Substitutions in a minibinder against a PTS fructose transporter subunit IIA

Target, PTS fructose transporter subunit IIA from Cellvibrionales: MTKISDVLTPEMSLCDLKWSSKKKVFENLAQFISQNLEGGADRAEALLQSMVARERLGSTGIGQGVAVPHCRVTGITRVYGCIIKLNLSIDYDALDQQPVDLIFALVVPDEYNDDHLETLSCVTRVLQSSSSQKKLRACRNNQQLFNTLIKLEQSI

Starting minibinder, 86 residues: GSKRELVRLVREYLREIKRLLRQIHRRIREHPGNRTPAQPEELLNLDLQLFGAIDSMYYFLTKRFGEENFERVVDEYDAKGKYPEN

Computed backbone of the complex, before any changes:
């Protein structure tokens, strides 16, 4: 069974970001994540295009201010997770039409089969409860954001 | 041939996606304004089914038929009428 700790590190947990639009979020996520991918930072444009292509088919904003943007990329051997908390929520065209401030991005190997849905399910179960959302929104720094998310997963 | 099969598969996926979106929007309408904070287990399951259907459509069909062919068919379907939601 996939755990969030298998795909997320403290370095990939970013608190109180001032990214003020969905476009800026996708651009900055692609730039940041690519710096940590196998193969290096020159993958940012390809990563951005992949996330946008998936998002256009149906919003990954699952409601109550939570979104899970995701895509497949070539040349990596493991899943990369990134959690961010925005200081102000943004328009995201989420399924409930509410703005988004909690975002968990997933970048998955292209040869990875159906297991990415299992990882999405794990993330979604943790992030869907209002009590978990309150605890995550109360975080004041990157390390606290990471520690709180891992603790929340352990309690379900 | 293969374009006809791709069109058929895209149509089937989009029908399922529309069905799921209708159920999700009905659940949201029944609980407006997030005054009740808990997301019911039923809505969570619908969200996961929706992601499963969209992801299966995109990744399975682009792998099998190529992304350019997939996008062409989806764009043609949107132009003729009904993609479930903007």
């Amino acid at each position: 069974m996939t755990k969030i700790s298998d795909v997320l590190t403290p370095e990939m947990s970013l608190c109180d970001l001032k990214w003020s639009s969905k476009k800026k979020v996708f651009e900055n996520l692609a730039q940041f994540i690519s710096q940590n991918l196998e193969g290096g930072a020159d993958r940012a444009e390809a990563l951005l295009q992949s996330m946008v292509a998936r998002e256009r088919l149906g919003s990954t904003g699952i409601g109550q201010g939570v979104a899970v943007p995701h895509c497949r990329v070539t040349g990596i051997t493991r899943v990369y997770g990134c959690i961010i908390k925005l200081n102000l929520s943004i328009d995201y065209d989420a399924l409930d039409q509410q703005p988004v401030d909690l975002i968990f991005a997933l970048v998955v190997p292209d040869e990875y089969n159906d297991d990415h849905l299992e990882t999405l399910s794990c993330v979604t179960r943790v992030l869907q409860s209002s009590s978990s959302q309150k605890k995550l929104r109360a975080c004041r720094n990157n390390q606290q954001l990471f520690n709180t998310l891992i603790k929340l997963e352990q309690s379900i | 041939g293969s374009k006809r099969e791709l069109v058929r598969l895209v149509r089937e996926y989009l029908r399922e996606i529309k069905r799921l979106l209708r159920q999700i929007h009905r659940r949201i309408r029944e609980h407006p304004g997030n005054r009740t904070p808990a997301q019911p287990e039923e809505l969570l399951n619908l969200d996961l089914q929706l992601f499963g259907a969209i992801d299966s459509m995109y990744y399975f069909l682009t792998k099998r038929f190529g992304e350019e062919n997939f996008e062409r068919v989806v764009d043609e379907y949107d132009a003729k009428g009904k993609y479930p939601e903007n």

The binder lay against the target mainly through its second helix. Binder Phe51 rested on target Thr60, Ile62 and Val68, while binder Asp55 formed a salt bridge with target Arg54 and hydrogen bonds to target His70 and His116. Side chains from helices 2 and 3 and the C-terminal loop gathered around target Leu57, and helix 1 reached target Asp96. All structures and outcomes here are predictions, with no binding experiments behind them.

Each candidate was made from and compared with the reference, the best design up to that point, beginning with the starting sequence.

The first candidate, Tyr83→Phe in the binder's C-terminal loop, was favored by the calculation and became the reference. Removing the hydroxyl cost a hydrogen bond to the backbone of target Leu57, but the ring stayed against that residue. Elsewhere, binder Glu41 gained a salt bridge with target Arg125, and binder Asn86 a hydrogen bond to target Asp93, so the benefit may have been indirect.

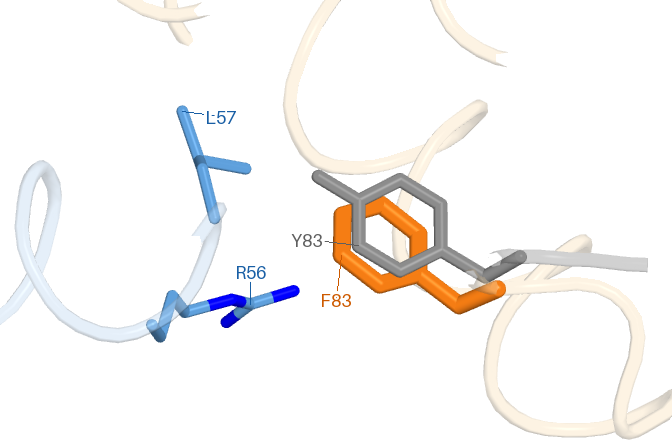
Tyr83→Phe beside target Arg56 and Leu57, with the old side chain gray, the new one orange and target residues blue. Here and below, any dashes link polar atoms that lie close in one sampled model; some don't hold up in repeat predictions, and the text doesn't count them.

Pro40→Gln and Asp47→Ile in helix 2, with the reversal Phe83→Tyr, were predicted to be helpful, and all were carried forward. Gln40 hydrogen-bonded to target Gln128, which proline had only grazed. Ile47 settled against target Ile62 and Leu95, nonpolar neighbors that the charged aspartate had hardly reached. Tyr83 stayed on target Leu57, and binder Asn86 lost its hydrogen bond. Both helix substitutions made chemical sense, but neither could be credited alone.

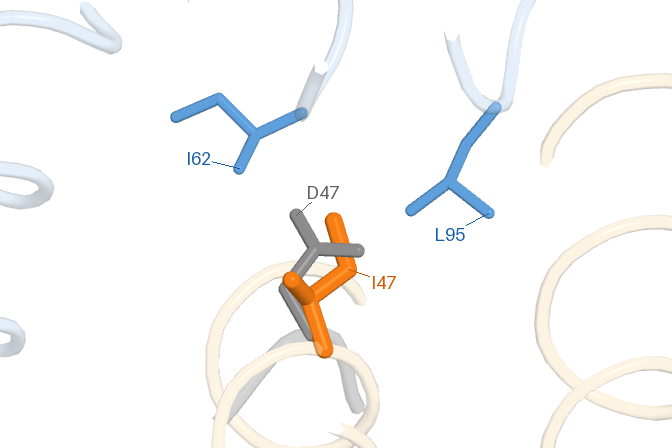
Asp47→Ile with target Ile62 and Leu95.

His25→Phe in helix 1 was predicted to be harmless, and the reference stayed. Phenylalanine made fuller contact with target Leu95 than histidine had, and binder Tyr83 regained its backbone hydrogen bond, yet these additions brought no clear advantage.

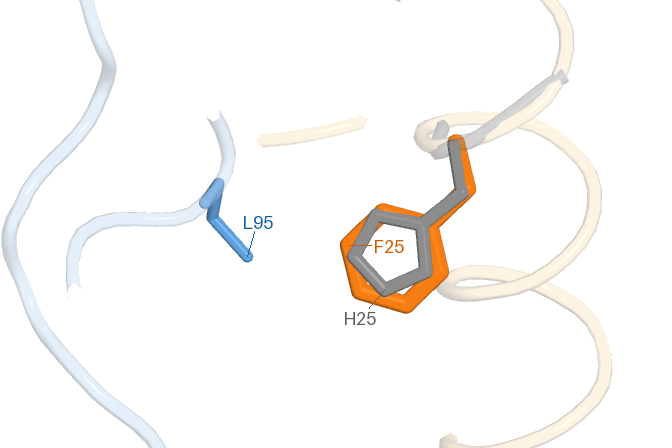
His25→Phe with target Leu95.

The calculation disfavored Ile54→Asn in helix 2, and it was dropped. Both side chains lay against target Arg54 and Leu57, so the partners were unchanged. A polar amide was probably a poorer match than isoleucine for a leucine and the hydrocarbon stem of an arginine.

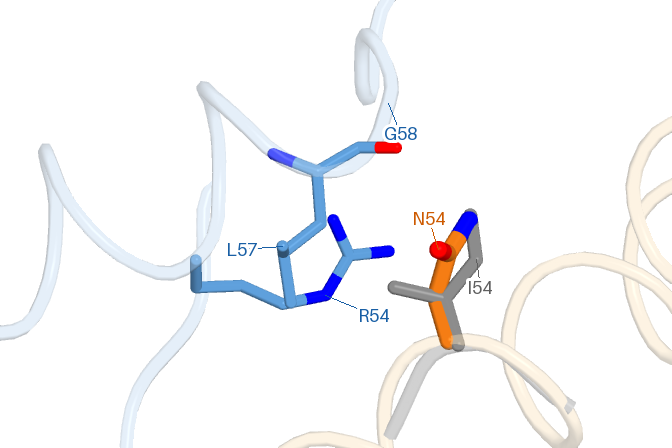
Ile54→Asn with target Arg54, Leu57 and Gly58.

Glu41→Arg in helix 2 was predicted to be neutral and was not kept. In this reference the glutamate only brushed target Arg125 and Gln128, and arginine found no lasting partner. Such loose contact may explain why a charge reversal was tolerated.

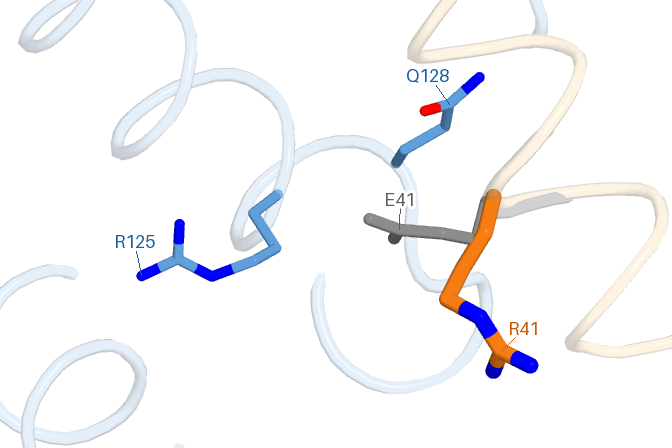
Glu41→Arg with target Arg125 and Gln128.

Leu44→Ile, Phe51→Met and Tyr58→Arg, all in helix 2, were together predicted to be harmless, leaving the reference in place. Ile44 kept target Arg125 and Gln128 but lost Thr124, which binder Leu48 picked up. Met51 only skimmed the surface around target Thr60, Ile62 and His70 where the ring had sat. Arg58 held on to target Leu57 and exchanged Ala53 for Arg54. Gains and losses may have offset each other.

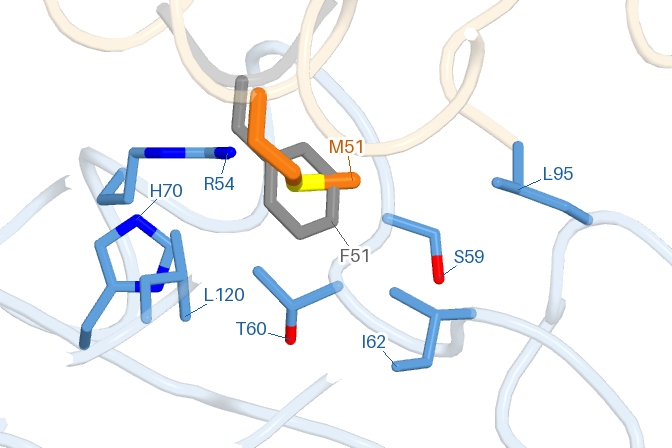
Phe51→Met with target Arg54, Ser59, Thr60, Ile62, His70 and Leu120.

A candidate combining Gln40→Glu, Phe51→Gln and Ser56→Ala in helix 2 was disfavored by the calculation and set aside. Glu40 lost the hydrogen bond to target Gln128. Gln51 hydrogen-bonded to target Arg54 and the Ser59 backbone, but gave up the ring's packing on Thr60, Ile62, Val68 and His70. Binder position 56 had no stable contact in either form. The new polar bonds apparently did not repay the combined losses.

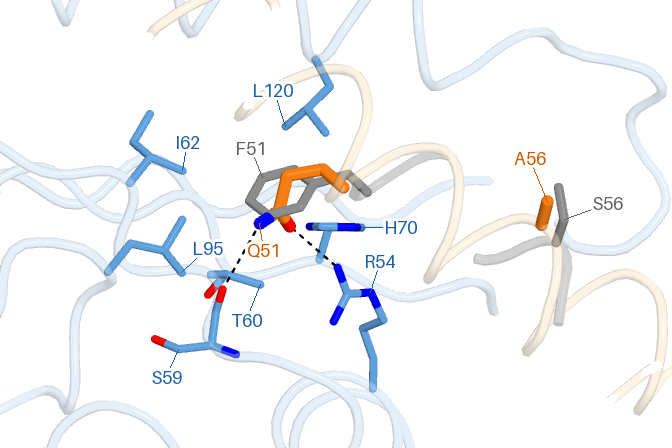
Phe51→Gln and Ser56→Ala with target Arg54, Ser59, Thr60, Ile62, His70 and Leu120.

Gln40→Leu and Asp55→Gln in helix 2, with Phe70→Tyr in helix 3, were predicted to be very harmful and were discarded. The binder could no longer be placed reliably, so its new contacts were unknown. In the reference, Gln40 had bonded to target Gln128, Phe70 had touched target Leu57, and Asp55 had engaged target Arg54, His70 and His116. Losing the aspartate's charge was a plausible cause, though it was not tested alone.

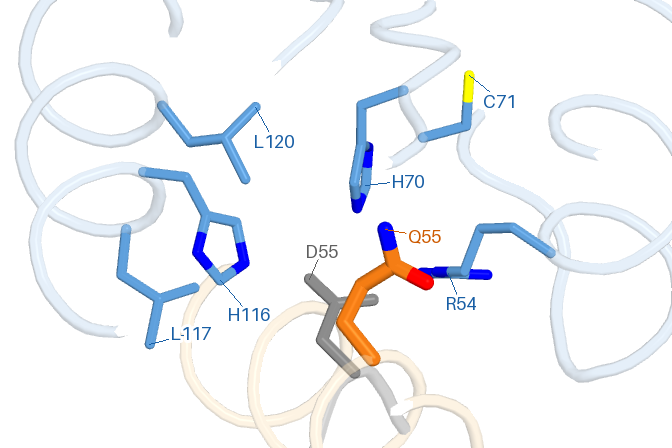
Asp55→Gln laid onto the earlier design's pose, with target Arg54, His70 and His116.

Phe51→His, alone in helix 2, was disfavored by the calculation and not retained. Histidine made only glancing contact with target Thr60, Ile62, Val68 and His70, and binder Asp55 lost its hydrogen bond to target His116. Since methionine had also fitted loosely in a tolerated candidate, polarity may have mattered more here than a snug fit.

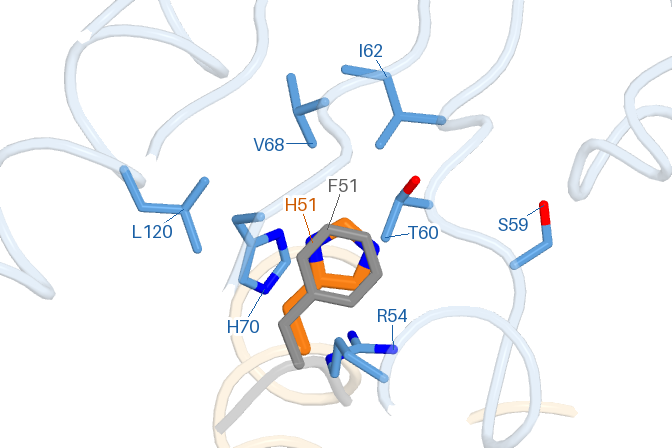
Phe51→His with target Arg54, Ser59, Thr60, Ile62, Val68 and His70.

Val7→Ile in helix 1 was predicted to be neutral, so the reference stood. Neither side chain engaged the target, and an extra methylene away from the interface presumably changed little.

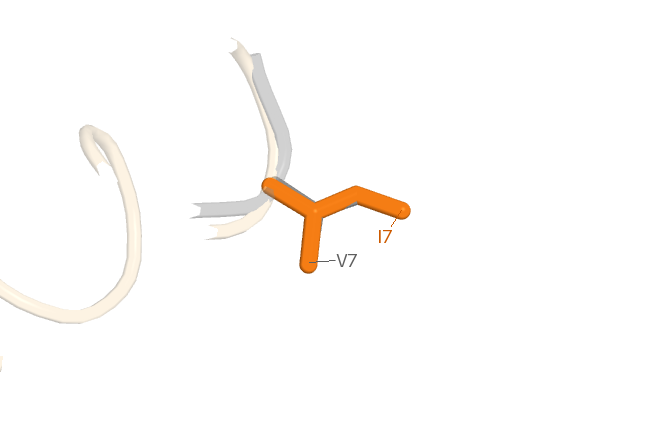
Val7→Ile, with no target residue close enough to be drawn.

Met57→Leu and Tyr59→Gln in helix 2, with Tyr83→Ile in the loop, were predicted to be harmful and were left behind. Contact with target Leu57 faded at binder position 57 and disappeared at 83, while Gln59 scarcely reached target Arg72, where tyrosine had rested. Binder Lys63 also lost its salt bridge with target Asp110. Smaller side chains probably covered these surfaces less well, despite new contacts elsewhere.

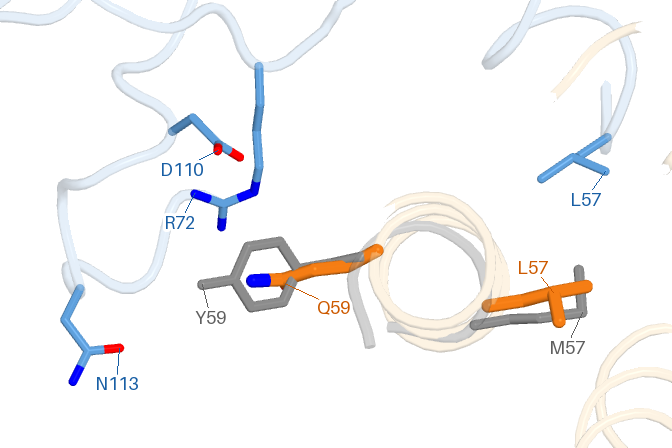
Tyr59→Gln and Met57→Leu with target Leu57, Arg72, Asp110 and Asn113.

Ile28→Lys in helix 1, with Leu48→Asp and Lys63→His in helix 2, was disfavored by the calculation and went no further. Lys28 kept target Asp96 but lost Leu95, and His63 gave up the salt bridge with target Asp110. Asp48 traded packing on target Leu120 and Ser121 for a hydrogen bond to Ser121 and a salt bridge with Arg125. Taking a charge out of water is costly, which may have canceled the value of those bonds.

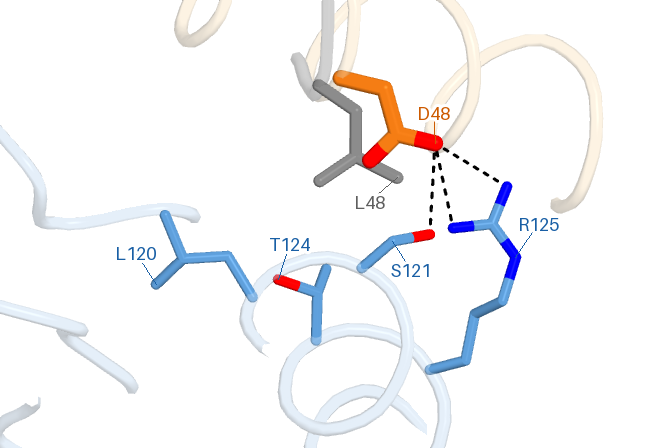
Leu48→Asp with target Leu120, Ser121, Thr124 and Arg125.

Gly52→Gln in helix 2, Asp78→Lys in helix 3 and Lys82→Leu in the loop were favored by the calculation, giving a new reference. Gln52 lay against target Leu117, which glycine had hardly touched. Lys78 reached the backbone of target Arg56 with a hydrogen bond that aspartate had lacked, while position 82 remained unengaged. Binder Tyr83 and Asn86 also bonded to the target backbone, at Leu57 and Ser59. Longer reach and the replacement of a helix-weakening glycine may both have helped, but their shares could not be separated.

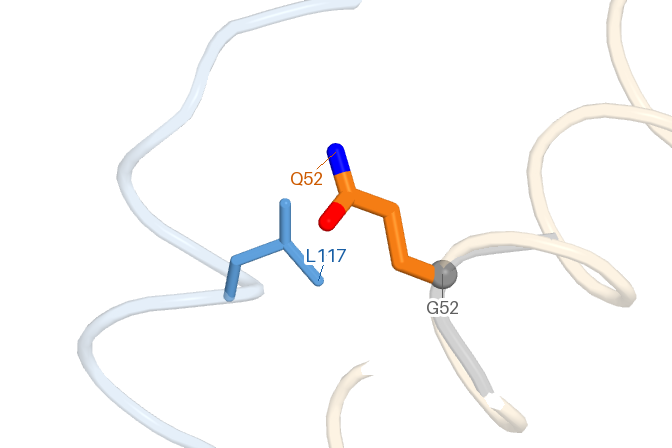
Gly52→Gln with target Leu117.

Ile28→Leu, Tyr58→Arg and the C-terminal Asn86→Gln were predicted to be harmless but were not adopted. Leu28 stayed on target Asp96, and Arg58 again kept target Leu57 while moving from Ala53 to Arg54. Gln86 touched target Gly58, Ser59 and Asp93 without asparagine's hydrogen bonds, suggesting that those bonds were dispensable in this combination.

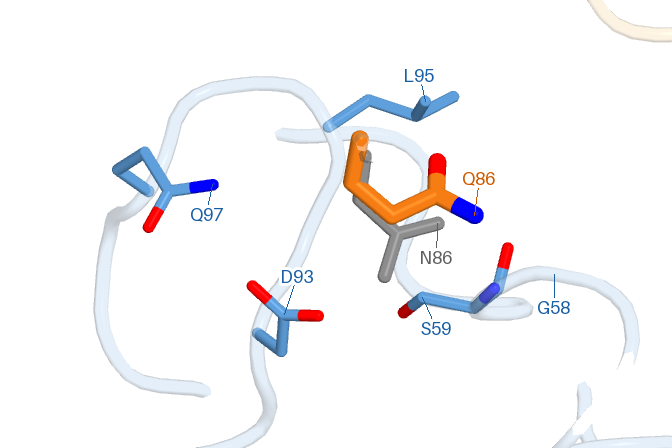
Asn86→Gln with target Gly58, Ser59, Asp93, Leu95 and Gln97.

On its own, Ile28→Leu in helix 1 was predicted to be neutral, and the reference was unchanged. Either isomer sat against target Asp96. Binder Asn86 shifted from target Ser59 toward Leu95 and the Asp93 backbone, a hint that the tail had several comparable arrangements.

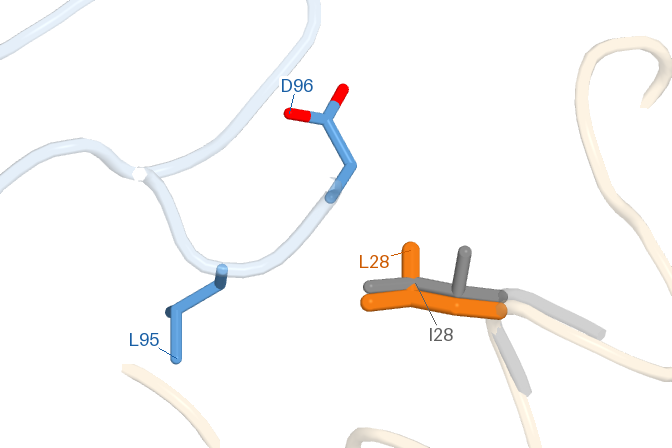
Ile28→Leu with target Leu95 and Asp96.

Ile47→Ala in helix 2 was predicted to be harmless, though it was not carried forward. Alanine lost target Ile62 and only grazed Leu95, but binder Ile24 came into contact with that leucine, perhaps compensating. A large side chain at 47 thus seemed unnecessary, and any earlier benefit there may have come from removing the aspartate.

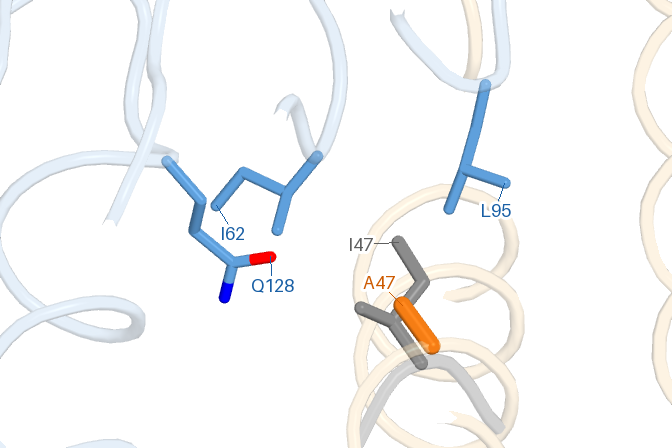
Ile47→Ala with target Ile62, Leu95 and Gln128.

Asp55→Leu in helix 2, Glu67→Val in helix 3 and Tyr83→Met in the loop were strongly disfavored by the calculation and rejected. Leu55 lay against target His70, Leu117 and Leu120, but could supply neither the salt bridge to Arg54 nor the hydrogen bond to His70. Met83 lost the backbone bond and most contact with target Leu57, and position 67 remained marginal. The whole binder shifted, losing its bonds to target Arg125 and Gln128. As in the earlier large setback, Asp55 had been replaced, which implicated it without isolating it.

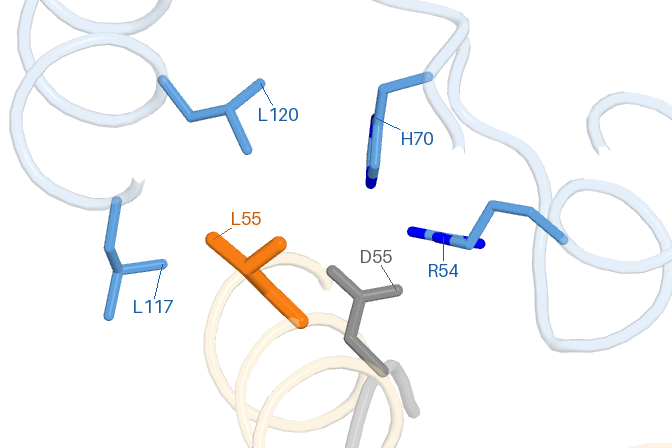
Asp55→Leu with target Arg54, His70, Leu117 and Leu120.

Leu44→Ile in helix 2, with Asp75→Asn and Lys78→Gly in helix 3, was predicted to be harmful, and the reference held. Ile44 again lost target Thr124. Target Arg56 lost its salt bridges with binder Asp75 and Glu71, as well as its backbone bond from Lys78. Because Ile44 had appeared in a tolerated candidate, the helix 3 substitutions were the likelier cause.

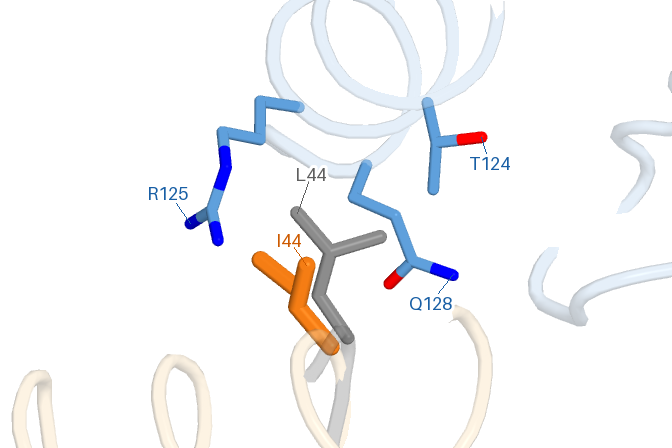
Leu44→Ile with target Thr124, Arg125 and Gln128.

The best design overall carried Pro40→Gln, Asp47→Ile, Gly52→Gln, Asp78→Lys and Lys82→Leu. The calculation strongly favored it over the start, and its interface was predicted with confidence.

Final sequence: GSKRELVRLVREYLREIKRLLRQIHRRIREHPGNRTPAQQEELLNLILQLFQAIDSMYYFLTKRFGEENFERVVDEYKAKGLYPEN

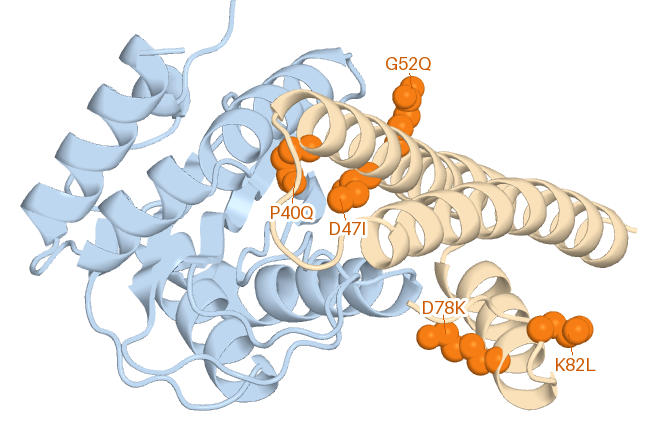
The whole final complex, with the target pale blue, the binder pale orange and side chains that differ from the start as orange spheres.

Taken together, the predictions favored a binder whose second helix set an acidic residue among nonpolar ones. Asp55 faced target Arg54 and His70, Phe51 covered target Thr60, Ile62 and Val68, and Leu44 and Leu48 followed the target helix from Leu120 to Gln128. Target Leu57 was best enclosed by hydrophobic groups from binder Ile54, Phe70 and Val74, with an aromatic ring at 83.

Around that core, the favored combinations placed binder Gln40 at target Gln128, an uncharged residue at 47 near target Leu95, Gln52 on target Leu117, Tyr59 on target Arg72 and Lys63 beside target Asp110. Binder Glu71, Asp75 and Lys78 converged on target Arg56. Binder positions 7, 25, 41 and 58 tolerated the alternatives tried. The predictions argued against polar side chains at 51 and 54 and, on the weaker evidence of combined substitutions, against a charge at 48, stripping target Arg56 of its partners and, most severely, replacing Asp55.